User: The target is a putative gamma-glutamylcyclotransferase from Streptomyces: MRDTIPTGSDSVPANRLADGPVALFVYGTLQFEGVLTGLVGRVPDHRPATAPGWRAAALDGRVYPGLVPAPASEAHGLLLTGMSEREWRILDTFEDDQYDLRRLDLACGSTAWAYVWQGGDVRAEDWDARDFQDRHLQDYAARCARIAPGLEAKASIRRR

The starting design is a 63-residue minibinder: SREEEFRRVLRAFMRALNRIDDEDDALVIFGYYHRYIKAEFPDYLEEFEEAFNEFYNERFRNR

Predicted structure:
Amino acid sequence: MRDTIPTGSDSVPANRLADGPVALFVYGTLQFEGVLTGLVGRVPDHRPATAPGWRAAALDGRVYPGLVPAPASEAHGLLLTGMSEREWRILDTFEDDQYDLRRLDLACGSTAWAYVWQGGDVRAEDWDARDFQDRHLQDYAARCARIAPGLEAKASIRRR
Amino acid sequence: SREEEFRRVLRAFMRALNRIDDEDDALVIFGYYHRYIKAEFPDYLEEFEEAFNEFYNERFRNR
């Protein structure tokens, strides 16, 4: 149940990260260096992180996962830090519009932002990062590199 | 005139976009033209961006 959080206090609009460095918990395709390099031209500072109470679910019809609540589970990923506003805007423009950017608690005690899945098509099994790496990563990273200039240009329109 | 030159480039861009069904391909072409317009027709950059944004939202985002 997620409809009780007021927009003005805890829900954060899409432009809420415009002001500076972003601590972003990534659990899916953004864990891979080729994807990050393709999108923003470098691999931001990062460390392993875990989000208790969540799972990275496989999604029907998509090669990428969705982060959904799972009280008895935990999601494993990376905490990205030190991203510029430019870099963040590219990533945010890239993400499926059925994600919502939410704050969550990490096992280490810190909080971070994460793209939480709001859509359907959620499978019972967790997303398989090794299968993605083996079957999809090369083409996916090439796609990211292809569209990144257009994403950056499109992101600049939103600032106006 | 510079305006006539810009209009020719804009028409070529819009014709290329109209041949494309794929969102990623539209972004690729937009990236190429955006860089060109920013360098060669900076006074028209906002107009160019608005034209693409209208096309993009109408084709891919109007829900």

Where do they meet?

Model: Mainly along the target's Arg143 to Arg160, a largely helical stretch mixing basic and nonpolar residues. The binder's second and third helices lie against it. All structures and binding effects here come from computational prediction, with no laboratory measurement behind them. Each candidate carries substitutions in the best design so far, called the template.

User: Would the Asp25Tyr/Phe30Tyr candidate bind less well than the starting design?

Model: Yes, it is predicted to bind far less well. In binder helix 2, Asp25 forms a salt bridge with target Arg146, while Phe30 rests against target Ala153, Lys154 and Ile157. The candidate cannot be placed reliably, so the cause is uncertain: the lost charge, the added hydroxyl at position 30, or both.

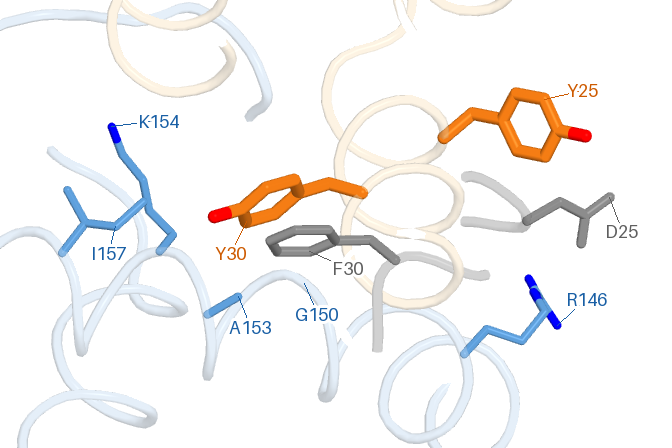
Asp25Tyr/Phe30Tyr, with old side chains gray, new ones orange, and target Arg146, Gly150, Ala153, Lys154 and Ile157 blue. Throughout, dashed lines are the polar contacts of just the one model drawn; the text goes by what most predictions agree on, which may be fewer bonds.

User: After Tyr56Phe, does the binder hold on more or less avidly?

Model: Far less avidly, the prediction suggests. Either ring on helix 3 meets target Lys154, but the binder shifts and its Asp24 stops packing against target Arg143. The hydroxyl seems to matter, though the contacts do not show why.

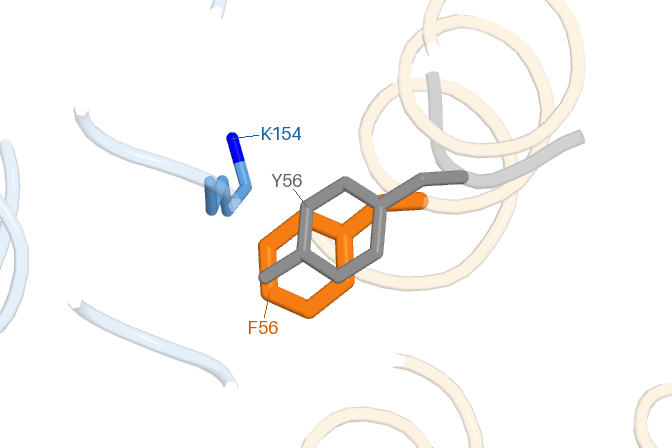
Tyr56Phe beside target Lys154.

User: Does Glu5Arg/Glu50Asp weaken the interaction?

Model: No, the modelled interaction tightens, and this becomes the template. Position 5, in helix 1, has no lasting target contact before or after. In helix 3, Asp50 gains a salt bridge to target Arg160 that Glu50 lacks, and binder Glu46 gains one too. This acidic cluster is a plausible cause, although neither substitution is tested alone.

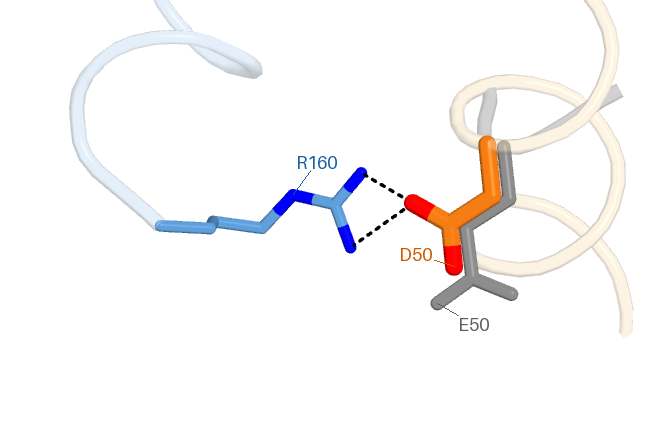
Glu50Asp beside target Arg160.

User: Does Asn53Glu strengthen or weaken the complex?

Model: It strengthens the predicted complex and is carried forward. Like asparagine, glutamate at this helix 3 position touches target Ile157, but its charge adds a salt bridge to target Lys154, which may help.

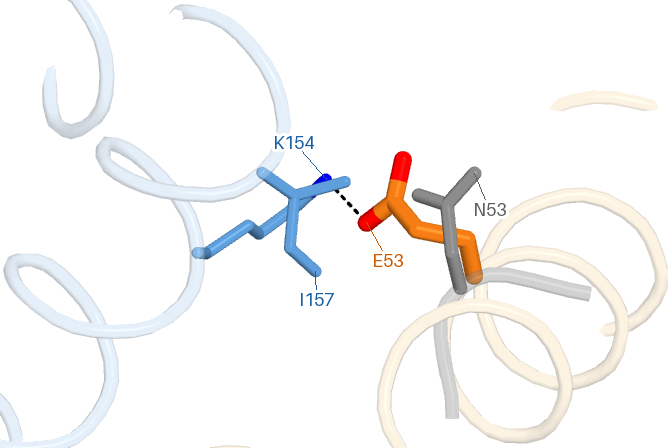
Asn53Glu with target Lys154 and Ile157.

User: True or false: with His34Val, the binder no longer matches the template.

Model: True, it is expected to bind less well. Both side chains meet target Ala153 from helix 2, so the contacts leave the loss unexplained. His34 stays.

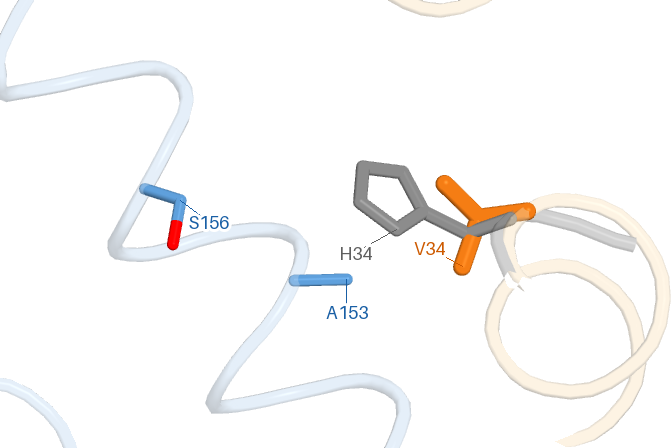
His34Val near target Ala153 and Ser156.

User: If Asp24Glu/Glu46Arg were the only difference from the template, would binding remain the same?

Model: No, computed binding falls sharply. In helix 2, Glu24 keeps aspartate's salt bridge to target Arg143 and contact with Ile147, but loses the packing against Arg143. Arg46 replaces a salt bridge to target Arg160 with a nearby like charge, which probably repels it. Binder Arg61 also loses its bridge to target Asp97. Either substitution could contribute.

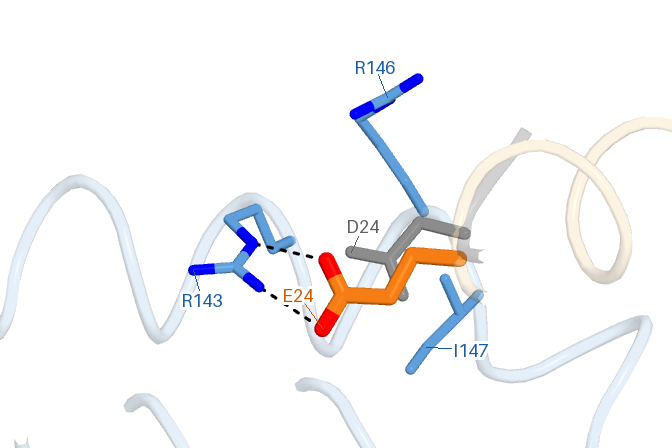
Asp24Glu with target Arg143, Arg146 and Ile147.

User: Would the Leu27Ser candidate bind less well than the template?

Model: Yes, much less well in the prediction. Leu27, in helix 2, nestles against target Ile147 and Leu151, which small, polar serine only grazes. Target Lys154 also trades its bridge with binder Glu53 for contact with binder Phe52. The nonpolar patch appears to need a larger hydrophobic partner.

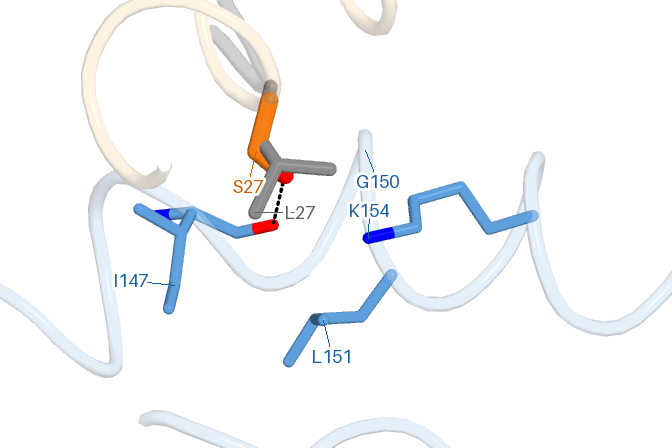
Leu27Ser among target Ile147, Gly150, Leu151 and Lys154.

User: After Gly31Ala, is binding more or less avid?

Model: More avid, as modelled, so Ala31 joins the template. Glycine hardly reaches target Pro149 and Gly150, whereas alanine's methyl rests on Pro149. Binder Leu27 gains contact with target Gly150, while binder Val28 loses target Ile147. The methyl probably fills a small gap and may also steady helix 2.

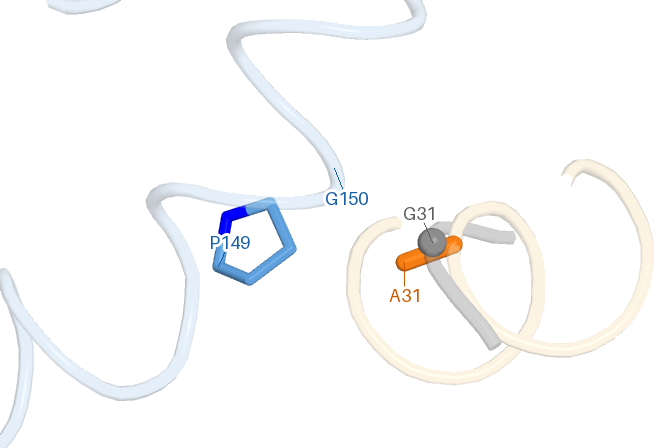
Gly31Ala facing target Pro149 and Gly150.

User: Does Phe48Leu/Glu53Asn weaken the interaction?

Model: No, the predicted interaction is essentially unaffected, and the template stands. Neither residue at position 48 in helix 3 steadily contacts the target. Asn53 keeps target Ile157 but gives up the Lys154 bridge. Either that bridge matters less in this template or Leu48 compensates.

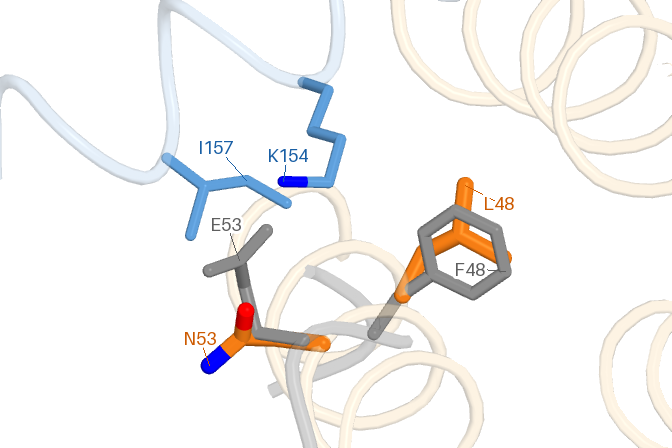
Phe48Leu/Glu53Asn with target Lys154 and Ile157.

User: Does Phe30Thr strengthen or weaken the complex?

Model: It greatly weakens the modelled complex. The ring spans target Ala153, Lys154 and Ile157, while threonine merely brushes Ala153. Binder Phe52 picks up Ile157, but binder Glu46 and Glu53 lose their salt bridges. The ring's broad surface may help seat both helices.

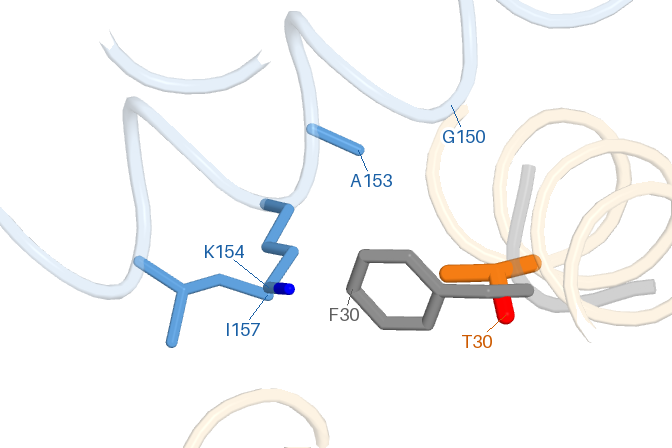
Phe30Thr with target Gly150, Ala153, Lys154 and Ile157.

User: True or false: with Glu46Pro, the binder no longer binds as well.

Model: False; it is predicted to bind about as well, and the template is unchanged. Proline scarcely reaches target Arg160, and the bridges from binder positions 46 and 49 both disappear. Binder Asp50 may be partner enough for that arginine.

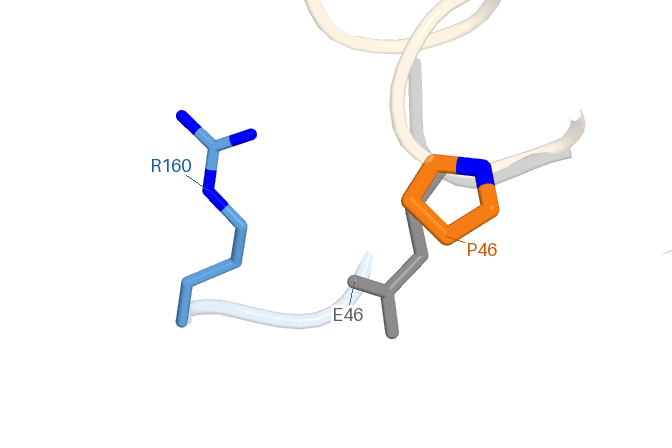
Glu46Pro near target Arg160.

User: With Glu53Thr/Tyr56Ile as the only difference, would binding stay the same?

Model: No, it is expected to decrease. Thr53 loses the bridge to target Lys154 and only skims Ile157, while Ile56 lacks tyrosine's steady contact with Lys154. The bridge from binder Arg61 to target Asp97 also goes. Uncovering Lys154 is a possible cause, but the two effects cannot be separated.

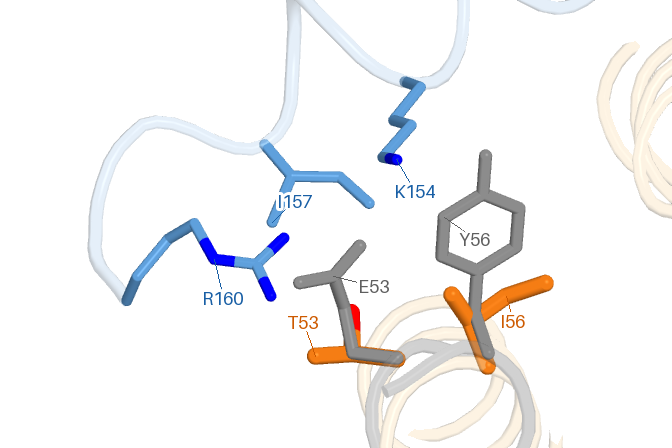
Glu53Thr/Tyr56Ile with target Lys154, Ile157 and Arg160.

User: Would the Asp24Ile candidate bind less well?

Model: Yes, predicted binding is far weaker. Isoleucine still lies against target Arg143 and Ile147 but cannot form aspartate's salt bridge. Binder Leu27 loses target Gly150 and binder Phe30 loses target Ile157, suggesting a disturbance along helix 2.

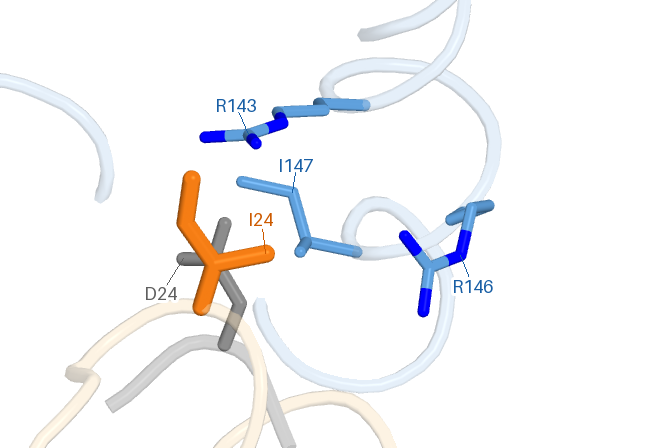
Asp24Ile with target Arg143, Arg146 and Ile147.

User: After Asp24Pro, is the target held more or less avidly?

Model: Much less avidly, by prediction. Proline touches target Arg143 but loses both the salt bridge and the Ile147 contact. Again, the missing negative charge is a likely factor.

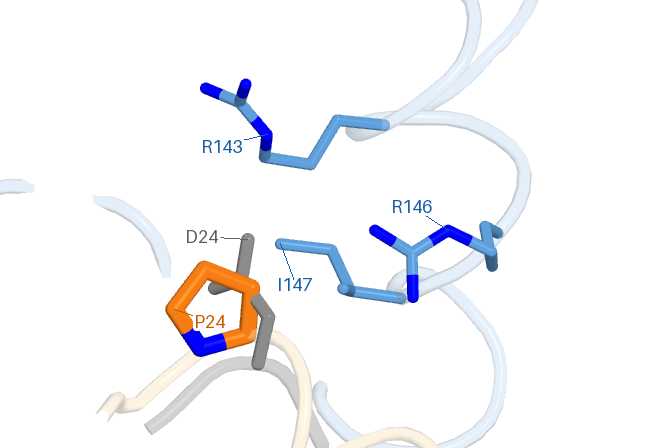
Asp24Pro with target Arg143, Arg146 and Ile147.

User: Does Asp24Glu alone weaken the interaction?

Model: Yes, the computed interaction weakens, though less than with isoleucine or proline. Glutamate keeps aspartate's contacts and adds a bridge to target Arg146, yet binder Phe30 loses target Ile157. The charge seems to suit this position, while the extra length may disturb the fit.

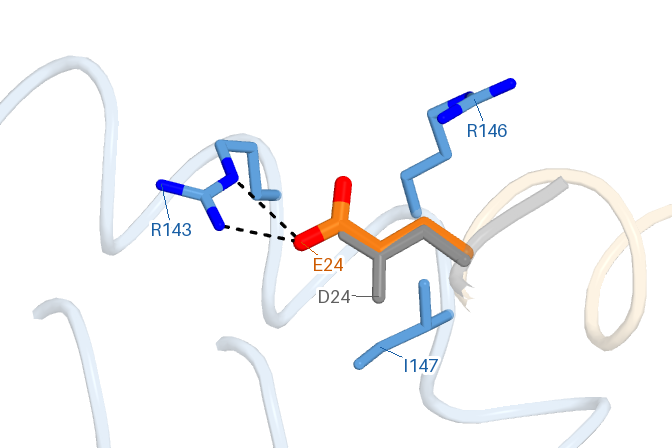
Asp24Glu with target Arg143, Arg146 and Ile147.

User: Does Ala31Ser/Arg61Lys strengthen or weaken the complex?

Model: It weakens the predicted complex. Serine, like alanine, meets target Pro149. In a binder loop, Lys61 keeps arginine's bridge to target Asp97 and also presses against that residue. These contacts offer no clear explanation.

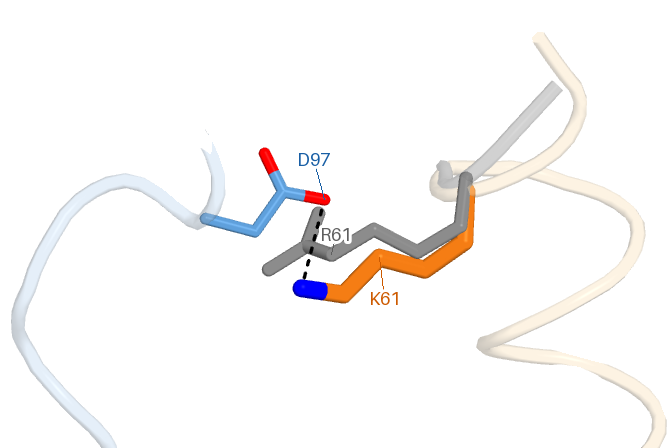
Arg61Lys beside target Asp97.

User: True or false: with Arg61Lys alone, the binder falls short of the template.

Model: False; modelled binding is about the same, and the template keeps Arg61. Either positive side chain bridges to target Asp97. This points to Ala31Ser for the preceding loss, perhaps because a hydroxyl suits nonpolar Pro149 poorly.

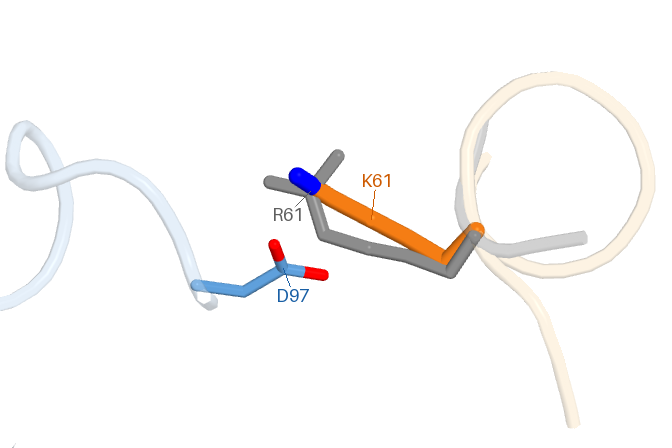
Arg61Lys beside target Asp97.

User: Which design is best overall?

Model: The one carrying Glu5Arg/Gly31Ala/Glu50Asp/Asn53Glu, predicted to bind far better than the start: SREERFRRVLRAFMRALNRIDDEDDALVIFAYYHRYIKAEFPDYLEEFEDAFEEFYNERFRNR

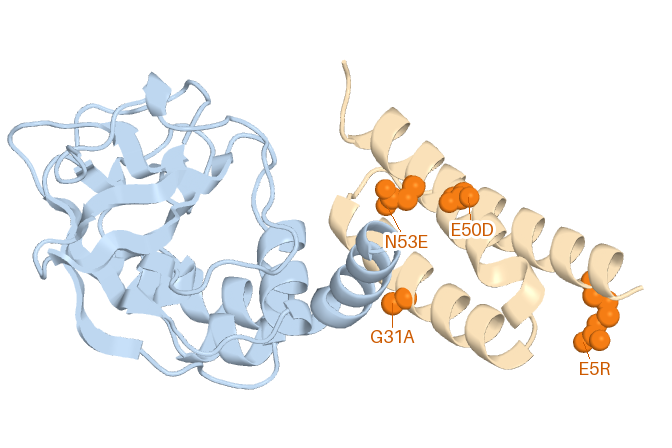
The final complex, with the target pale blue, the binder pale orange and side chains that differ from the start as orange spheres.

User: What does this target want from a binder?

Model: The predictions favor a closely fitted nonpolar center on binder helix 2: leucine at 27 against target Ile147 and Leu151, phenylalanine at 30 across Ala153, Lys154 and Ile157, and alanine at 31 on Pro149. They also prefer binder His34 to valine and Tyr56 to phenylalanine.

Around that center, they favor acids facing the target's basic residues, especially a short aspartate at 24 for Arg143. Binder Asp25, Asp50 and Glu53 pair with target Arg146, Arg160 and Lys154 respectively, though the bridge from 53, like those from 46 and 49, can appear dispensable. Arginine or lysine serves at 61, opposite target Asp97.

The predictions argue against small polar residues at 27, 30 and probably 31, a longer or uncharged residue at 24, and possibly a positive charge facing target Arg160.